Student: The surface to be covered lies on a bacterial toxin of the RelE/ParE family, from a type II toxin-antitoxin system. It is mostly the exposed face of helices, bordered by a strand and a loop near the start of the chain. The binder is a nanobody, and residues are numbered straight along each chain as shown.

Target: MPSKKVGLHEAAFAEAQAAYDWYATRNPAAAAAFIDELDHAIEQIGMFPDTGPSHLSGTRRYVMRRFPFTVIYRERERTIEIVAVAHARRRPGYWKERLKH

Starting nanobody: QVQLQESGGGLVQAGGSLRLSCAASGRTLPITVIGWFRQAPGKEREFVAAVNWRSGKTYYADSVKGRFTISRDNAKNTVFLQMNSLKPEDTAVYYCAGQYGASRVRSPDFYNYWGKGTQVTVSS

Modelled complex:
């Protein structure tokens, strides 16, 4: 079944890296679990992009179950772009500028 | 973001062996799948083998099954491709590539990062 390549906006990559680093220095088991769940999210988003709940500005979301992060993504013609790995305490929609081409 | 560096290529006689290495540099967000692709002059880049970093699951092209083995270093961000029983048709530039997610592991279009390649030449 056709899936689309998943890419990360550079700022979303930075957010994921920062979260991983934060957990890794404090609780290595949590860091491993964070990456496991992020990997799962990426796979689900690539295979089933239309199943994520609608979110702001034409994006969709994948809410991580064990961590206070939501993966914000949008479907492009040939790819799925993850525009944010958003911590729950961040202002809703702070990532909207990343949607510009 | 992520940089991949291949090493271990070279010239070898048919029937011989080579071991390729792919190192991911720096503190990087872990990539889900690392794959090896190869491209001979005038041909399309073709899938060789891949491994999932987390699970250890491996994937092989039919043309290399039983001859090539992909593995990962438990302690490092390094993936190895052991190539045995090499044939002249294995001659190519070999590329290491990384993919977020495990969708379409065999398709080069699904890989986000690529190394610069290492030449493997198998003489008869």

What does that surface offer, and how does the starting design meet it?

Tutor: It offers three kinds of ground. The target's F13, A16, Q17 and I35 form a largely greasy helical patch. Its D36, D39 and E43 make an acidic stretch beside that. Its S3, K4, K5 and V6 form an edge with positive charge and exposed backbone. In the nanobody, CDR1 places L29 on the greasy patch and T32 on D39, CDR2 sends R54 to D36 and D39, and CDR3 brings Y100, F110 and N112 to the strand and the edge. Structures and changes in binding alike are computed here; nobody has measured them.

Student: Trial 1 is L29F+Y100A, with the starting design as the parent. L29, in CDR1, packs on the target's F13, A16 and Q17, and its backbone hydrogen-bonds to Q17. Y100, in CDR3, lies against L8, F13 and I42. True or false: this variant is predicted to bind the target less tightly than the parent does.

Tutor: True; the predicted binding is far weaker, so the parent is unchanged. The model gives no reliable placement for F29 or A100, so their contacts can't be read. Plausibly the alanine is too small to fill the tyrosine's place and the phenylalanine too bulky for the leucine's, but the pair can't be separated.

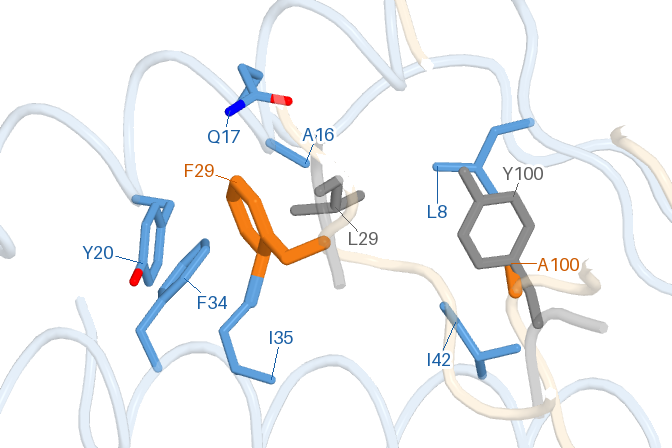
L29F and Y100A beside the target's L8, A16, Q17 and I35, with the old side chains in gray, the new ones in orange and the target's residues in blue. These views use one predicted model apiece and draw its polar contacts as dashes; some don't hold up in repeat predictions, and the text doesn't count them.

Student: Trial 2 is F110N+N112Y, both in CDR3. F110 packs on the target's S3, K4 and K5, while the side chain of N112 hydrogen-bonds to the backbone of V6. Does the variant hold on to the target more tightly in the prediction?

Tutor: Seemingly not; its predicted grip loosens greatly, and the parent stays as it was. Neither new residue has a trustworthy position. The likely reason is that the replacements take a broad aromatic ring from one position and a compact polar group from the other, though the trial can't say which loss matters more.

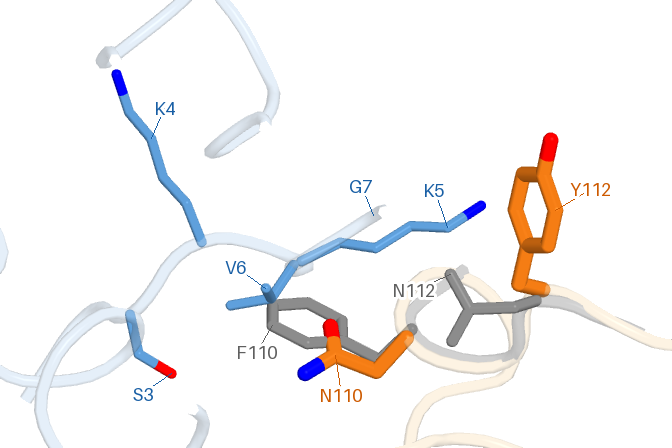
F110N and N112Y, laid onto the parent's pose, near the target's S3, K4, K5 and V6.

Student: Trial 3 is N52K+S103Y. N52, in CDR2, has no steady contact with the target, and S103, in CDR3, only grazes S3 and E43. Predict the consequence for target engagement.

Tutor: Probably stronger engagement, by a plain margin, so both replacements carry forward into a new parent. K52 forms a salt bridge with the target's E43. Y103 packs on S3, K4, G46 and M47, and its side chain hydrogen-bonds to the backbone of K4 and V6. A positive charge facing an acid and a large aromatic facing a broad surface both make sense here, but the gain belongs to the pair.

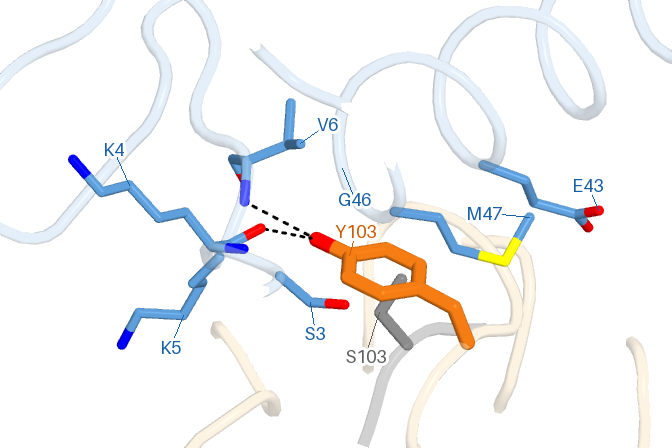
S103Y beside the target's S3, K4, V6, E43, G46 and M47.

Student: Trial 4 is K52R+Y103S, which puts serine back at 103 and keeps a positive charge at 52. In the parent, K52 pairs with the target's E43, and Y103 has the packing and hydrogen bonds just described. How does the variant look for predicted binding?

Tutor: Poor; predicted binding deteriorates severely, and the parent keeps K52 and Y103. R52 still makes the salt bridge with E43, whereas S103 does little more than brush S3. That points to the lost tyrosine surface as a likely cause, although the arginine's own effect isn't isolated.

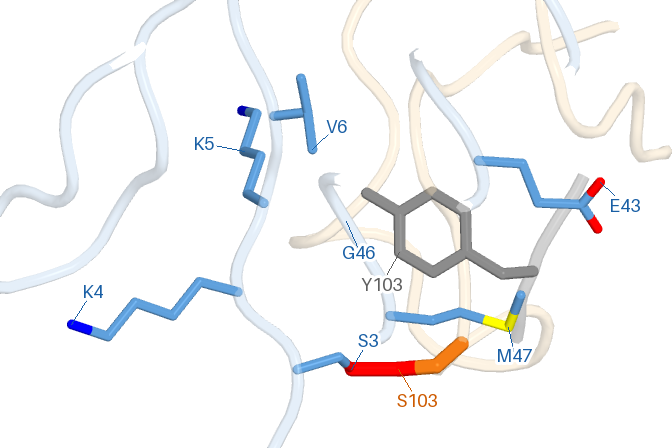
Y103S beside the target's S3, K4, V6, E43, G46 and M47.

Student: Trial 5 is Y111E+N112D, in CDR3. Y111 makes only slight contact with the target's K5. N112 packs on K5 and hydrogen-bonds through its side chain to the backbone of V6. Do these replacements weaken or strengthen predicted binding?

Tutor: They weaken it, by a large predicted margin, so the parent stands. Two acids near a lysine might sound attractive, yet the model finds no dependable position for either. Perhaps the asparagine's neutral polar group suits the V6 backbone better than a charged one, but the paired change at 111 leaves that open.

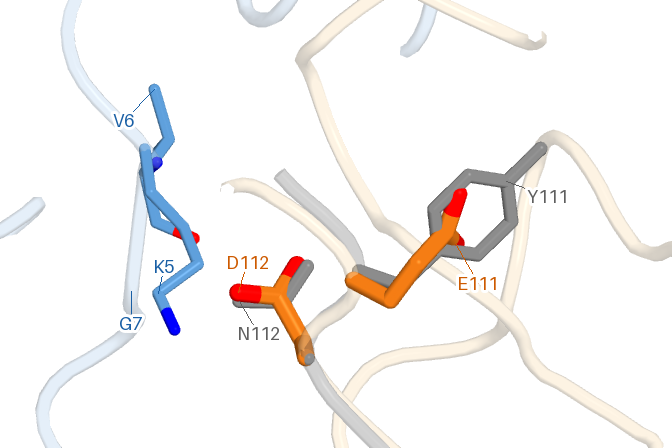
Y111E and N112D, laid onto the parent's pose, near the target's K5, V6 and G7.

Student: Trial 6 is R27V+A102Y. R27, in CDR1, packs on the target's F13. A102, in CDR3, uses its backbone to hydrogen-bond to E43. True or false: the variant is predicted to bind less tightly than the parent.

Tutor: True; it is predicted to bind far less tightly, and the parent is kept. Where V27 and Y102 would sit is uncertain. A bulky ring at 102 may crowd a place where the alanine lets the backbone come close, but losing the arginine could contribute too.

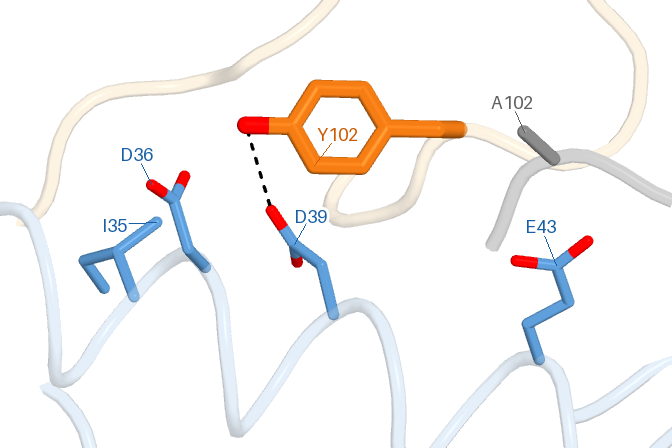
A102Y near the target's I35, D36, D39 and E43.

Student: Trial 7 is L29I+A102L. In this parent, L29 packs on the target's F13, A16, Q17, Y20 and I35, and the backbone of A102 still bonds to E43. Both newcomers are greasy. Does the variant hold on more tightly in the prediction?

Tutor: Seemingly not; the predicted grip is much looser, so the parent remains. Again the model can't place the new side chains with confidence. Isoleucine is as greasy as leucine but differently branched, so shape may matter at 29, and added bulk may matter at 102. The trial doesn't divide the blame.

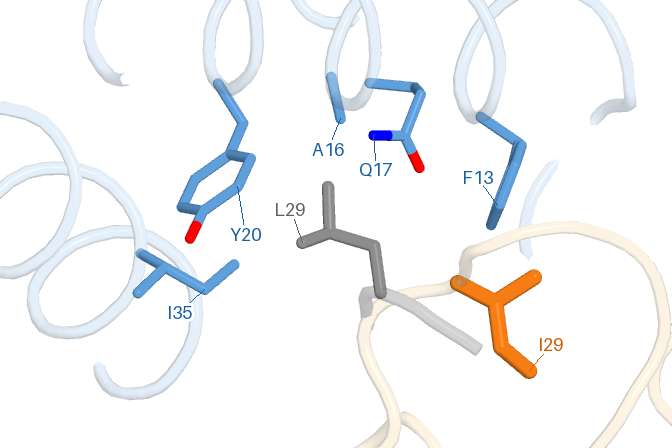
L29I, laid onto the parent's pose, against the target's F13, A16, Q17, Y20 and I35.

Student: Trial 8 is R27P+R104G. R27 packs on the target's F13, and R104, in CDR3, is just within reach of S3. Predict the consequence for target engagement.

Tutor: Probably much weaker engagement, and the parent doesn't change. P27 still packs on F13, while G104 has no steady contact. Elsewhere Y103 loses its packing on K4, and N112 loses its packing on K5. Those losses seem modest for so large a predicted drop, so the contacts don't fully explain it.

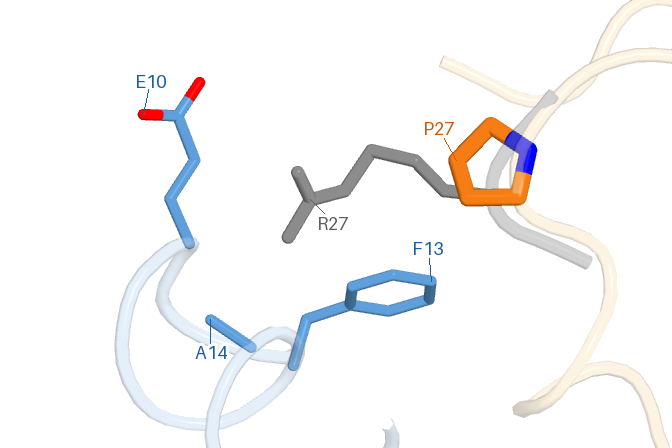
R27P near the target's E10, F13 and A14.

Student: Trial 9 is L29N+R54N. L29 covers the same greasy patch as before. R54, in CDR2, packs on the target's I35 and forms a salt bridge with D39. How does this look for predicted binding?

Tutor: Poor; a severe loss of binding is predicted, and the parent holds. Neither asparagine gets a reliable position. A polar side chain is a doubtful match for the greasy patch, and asparagine can't replace the arginine's charge. Either could be responsible, or both.

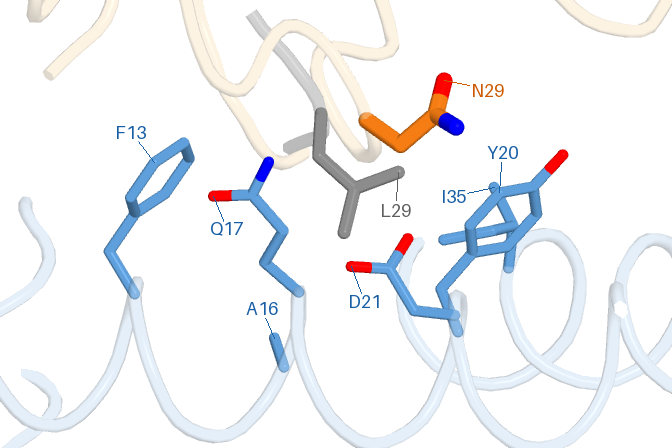
L29N against the target's F13, A16, Q17, Y20 and I35.

Student: Trial 10 is Y103I+F110V, which trades two CDR3 aromatics for smaller greasy residues. Y103 packs on the target's S3, K4, G46 and M47 and bonds to the backbone of K4 and V6; F110 packs on S3, K4 and K5. Does this weaken or strengthen predicted binding?

Tutor: It weakens it, and by a lot in the prediction, so both aromatics stay in the parent. The new residues have no settled placement. The inference is that greasiness alone isn't enough on this edge: isoleucine has no polar group to replace the tyrosine's hydrogen bonds, and valine is far smaller than phenylalanine.

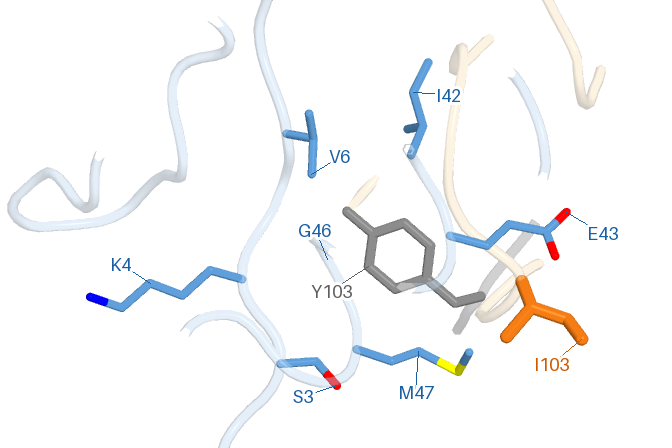
Y103I, laid onto the parent's pose, beside the target's S3, K4, V6, E43, G46 and M47.

Student: Trial 11 is L29V+N112R. L29 sits on the helical patch, and N112 packs on the target's K5 while bonding to the backbone of V6. True or false: the variant is predicted to bind less tightly than the parent.

Tutor: True, and the predicted loss is large; the parent is unchanged. No new contacts can be read with confidence. Valine is shorter than leucine, and an arginine near K5 sets like charges close together, so each replacement has a plausible fault.

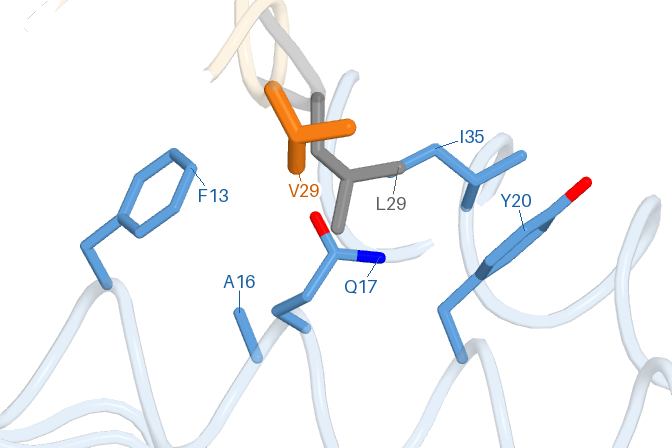
L29V, laid onto the parent's pose, against the target's F13, A16, Q17, Y20 and I35.

Student: Trial 12 is a single replacement, T32V, in CDR1. T32 both packs on and hydrogen-bonds to the target's D39. Valine has much the same size. Does the variant hold on more tightly in the prediction?

Tutor: Seemingly not; its predicted grip loosens, plainly though not drastically, and T32 stays in the parent. V32 still packs on D39 but makes no hydrogen bond, and Y103 loses its packing on K4. With size nearly constant, the missing polar group is the likely reason.

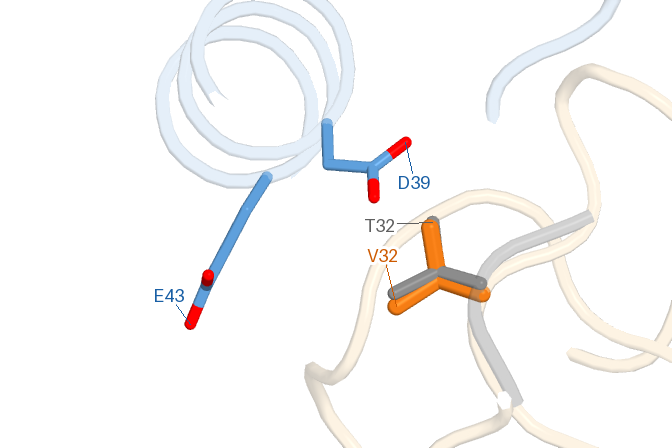
T32V near the target's D39 and E43.

Student: Trial 13 is Y111F+N112R. Y111 barely reaches the target's K5, and N112 has its usual contacts with K5 and the V6 backbone. Predict the consequence for target engagement.

Tutor: Probably far weaker engagement, so the parent remains. The new residues can't be placed dependably. Arginine at 112 again puts positive charge beside K5, a likely problem, while the effect of removing the tyrosine's hydroxyl can't be told apart from it.

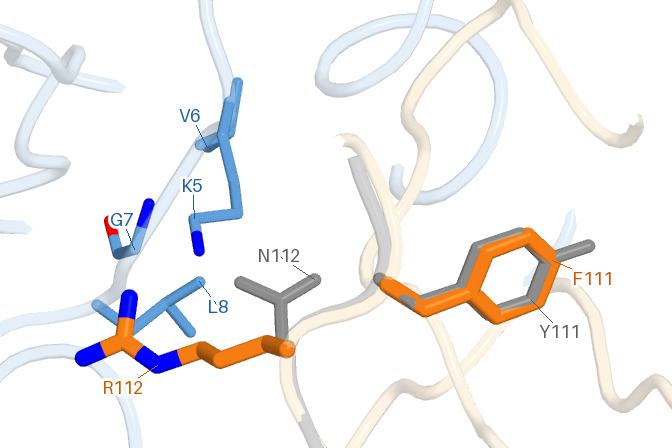
Y111F and N112R, laid onto the parent's pose, near the target's K5, V6, G7 and L8.

Student: Trial 14 is R27Y, on its own. R27 packs on the target's F13, and tyrosine offers an aromatic ring instead. How does it look for predicted binding?

Tutor: Poor; predicted binding deteriorates by a plain margin, and R27 is retained. Y27 does pack on F13 and Q17, and V2 gains contact with F13. But L29 loses its packing on Q17, and Y103 loses both its packing on K4 and its bond to the V6 backbone. Perhaps the large ring gains its own contacts at its neighbors' expense.

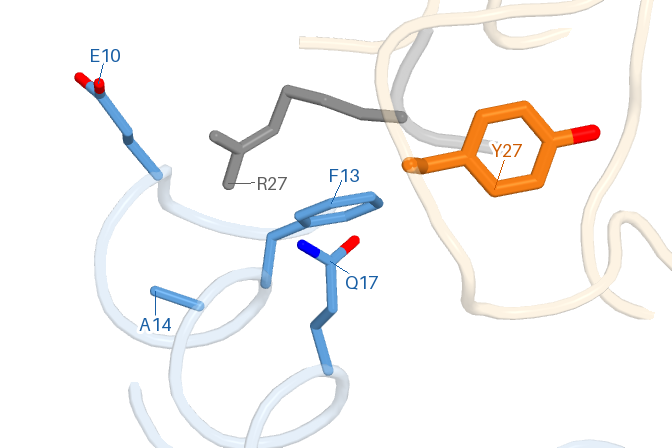
R27Y near the target's E10, F13, A14 and Q17.

Student: Trial 15 is Q99R, in CDR3. Q99 has no steady contact with the target. Does the replacement weaken or strengthen predicted binding?

Tutor: It strengthens it, plainly, according to the prediction, so R99 joins the parent. Yet R99 has no steady contact either, and Y103 even loses its hydrogen bond to the V6 backbone. The contacts don't explain the gain. A general pull between the added positive charge and the target's acidic stretch is possible, but only a guess.

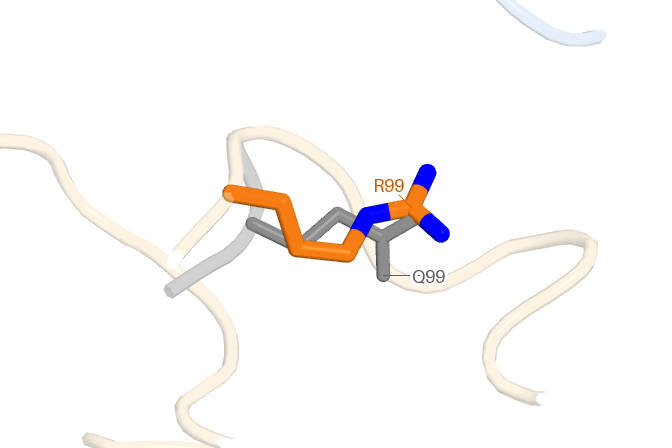
Q99R, with no target residue close enough to be drawn.

Student: Trial 16 is D109N, also in CDR3. D109 scarcely touches the target's K5, and the replacement removes its negative charge. True or false: the variant is predicted to bind less tightly than the parent.

Tutor: False; predicted binding is roughly equal, and the parent keeps D109. N109 has the same marginal contact with K5. So slight an encounter probably gives the charge little influence.

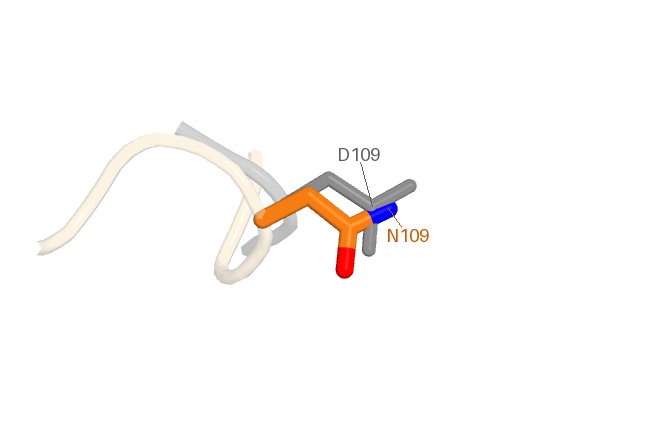
D109N, with no target residue close enough to be drawn.

Student: Trial 17 is R27K+R54T. In this parent, R27 hardly meets the target's F13, while R54 packs on I35 and forms a salt bridge with D36. Does the variant hold on more tightly in the prediction?

Tutor: Seemingly yes, by a plain margin, so both replacements enter the parent. K27 packs on the target's Q17 and forms a salt bridge with D21. T54 keeps the packing on I35 but gives up the charge pairing with D36. I31 now packs on F13, and T32 on I35 and D39. The new salt bridge and the closer CDR1 packing may outweigh the lost one, though the two replacements aren't separated.

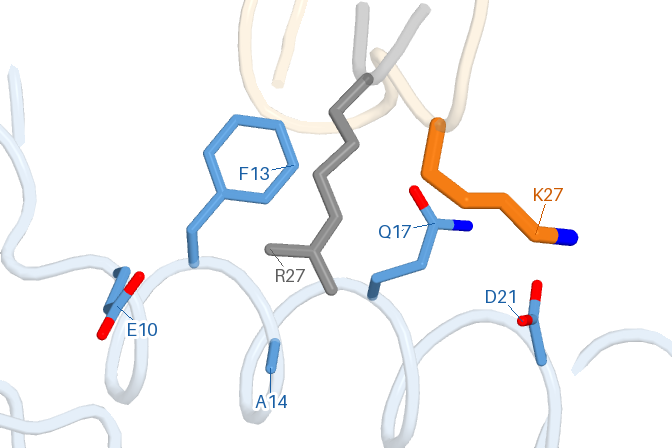
R27K near the target's F13, A14, Q17 and D21.

Student: Which design is the overall best, then?

Tutor: The parent that trial 17 leaves, carrying R27K, N52K, R54T, Q99R and S103Y. It is predicted to bind far better than the starting design.

Final nanobody: QVQLQESGGGLVQAGGSLRLSCAASGKTLPITVIGWFRQAPGKEREFVAAVKWTSGKTYYADSVKGRFTISRDNAKNTVFLQMNSLKPEDTAVYYCAGRYGAYRVRSPDFYNYWGKGTQVTVSS

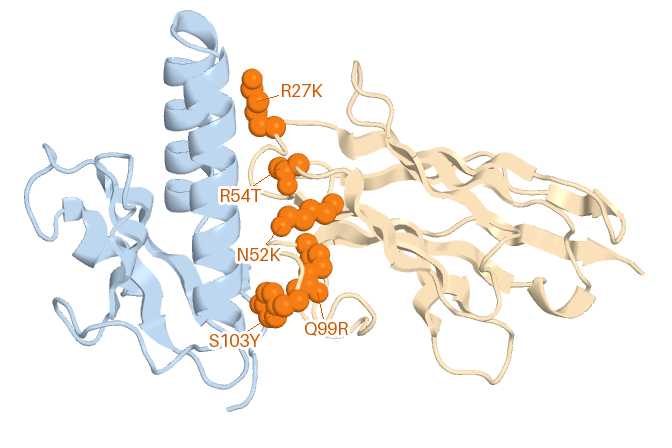
The whole final complex, with the target in pale blue, the binder in pale orange and the side chains that differ from the start as orange spheres.

Student: So what does this target want from a binder?

Tutor: The predictions favor a greasy CDR1 anchor on the helical patch, and leucine at 29 is the one to keep: phenylalanine, isoleucine, valine and asparagine all accompany large losses, though always with a second replacement. Beside it, T32 should keep its polar group for the target's D39, the clearest single lesson about a contact.

For the acids, lysine suits 27, facing D21, and 52, facing D39 and E43, although both arrive in pairs. Position 54 tolerates threonine in the best design, so not every salt bridge has to be kept.

Along the target's S3 to V6 edge, the predictions favor broad aromatics at 103 and 110, with tyrosine at 103 adding hydrogen bonds. They also favor asparagine at 112; tyrosine, aspartate and arginine there all come with large losses. Y100 and the small A102 are best left alone, with the same caution about paired changes. R99 helps for reasons the contacts don't show, and D109 seems free to vary, at least to asparagine.

What to avoid, then, is reshaping the leucine anchor, shrinking the edge aromatics, adding bulk at 102 or placing positive charge at 112 beside K5.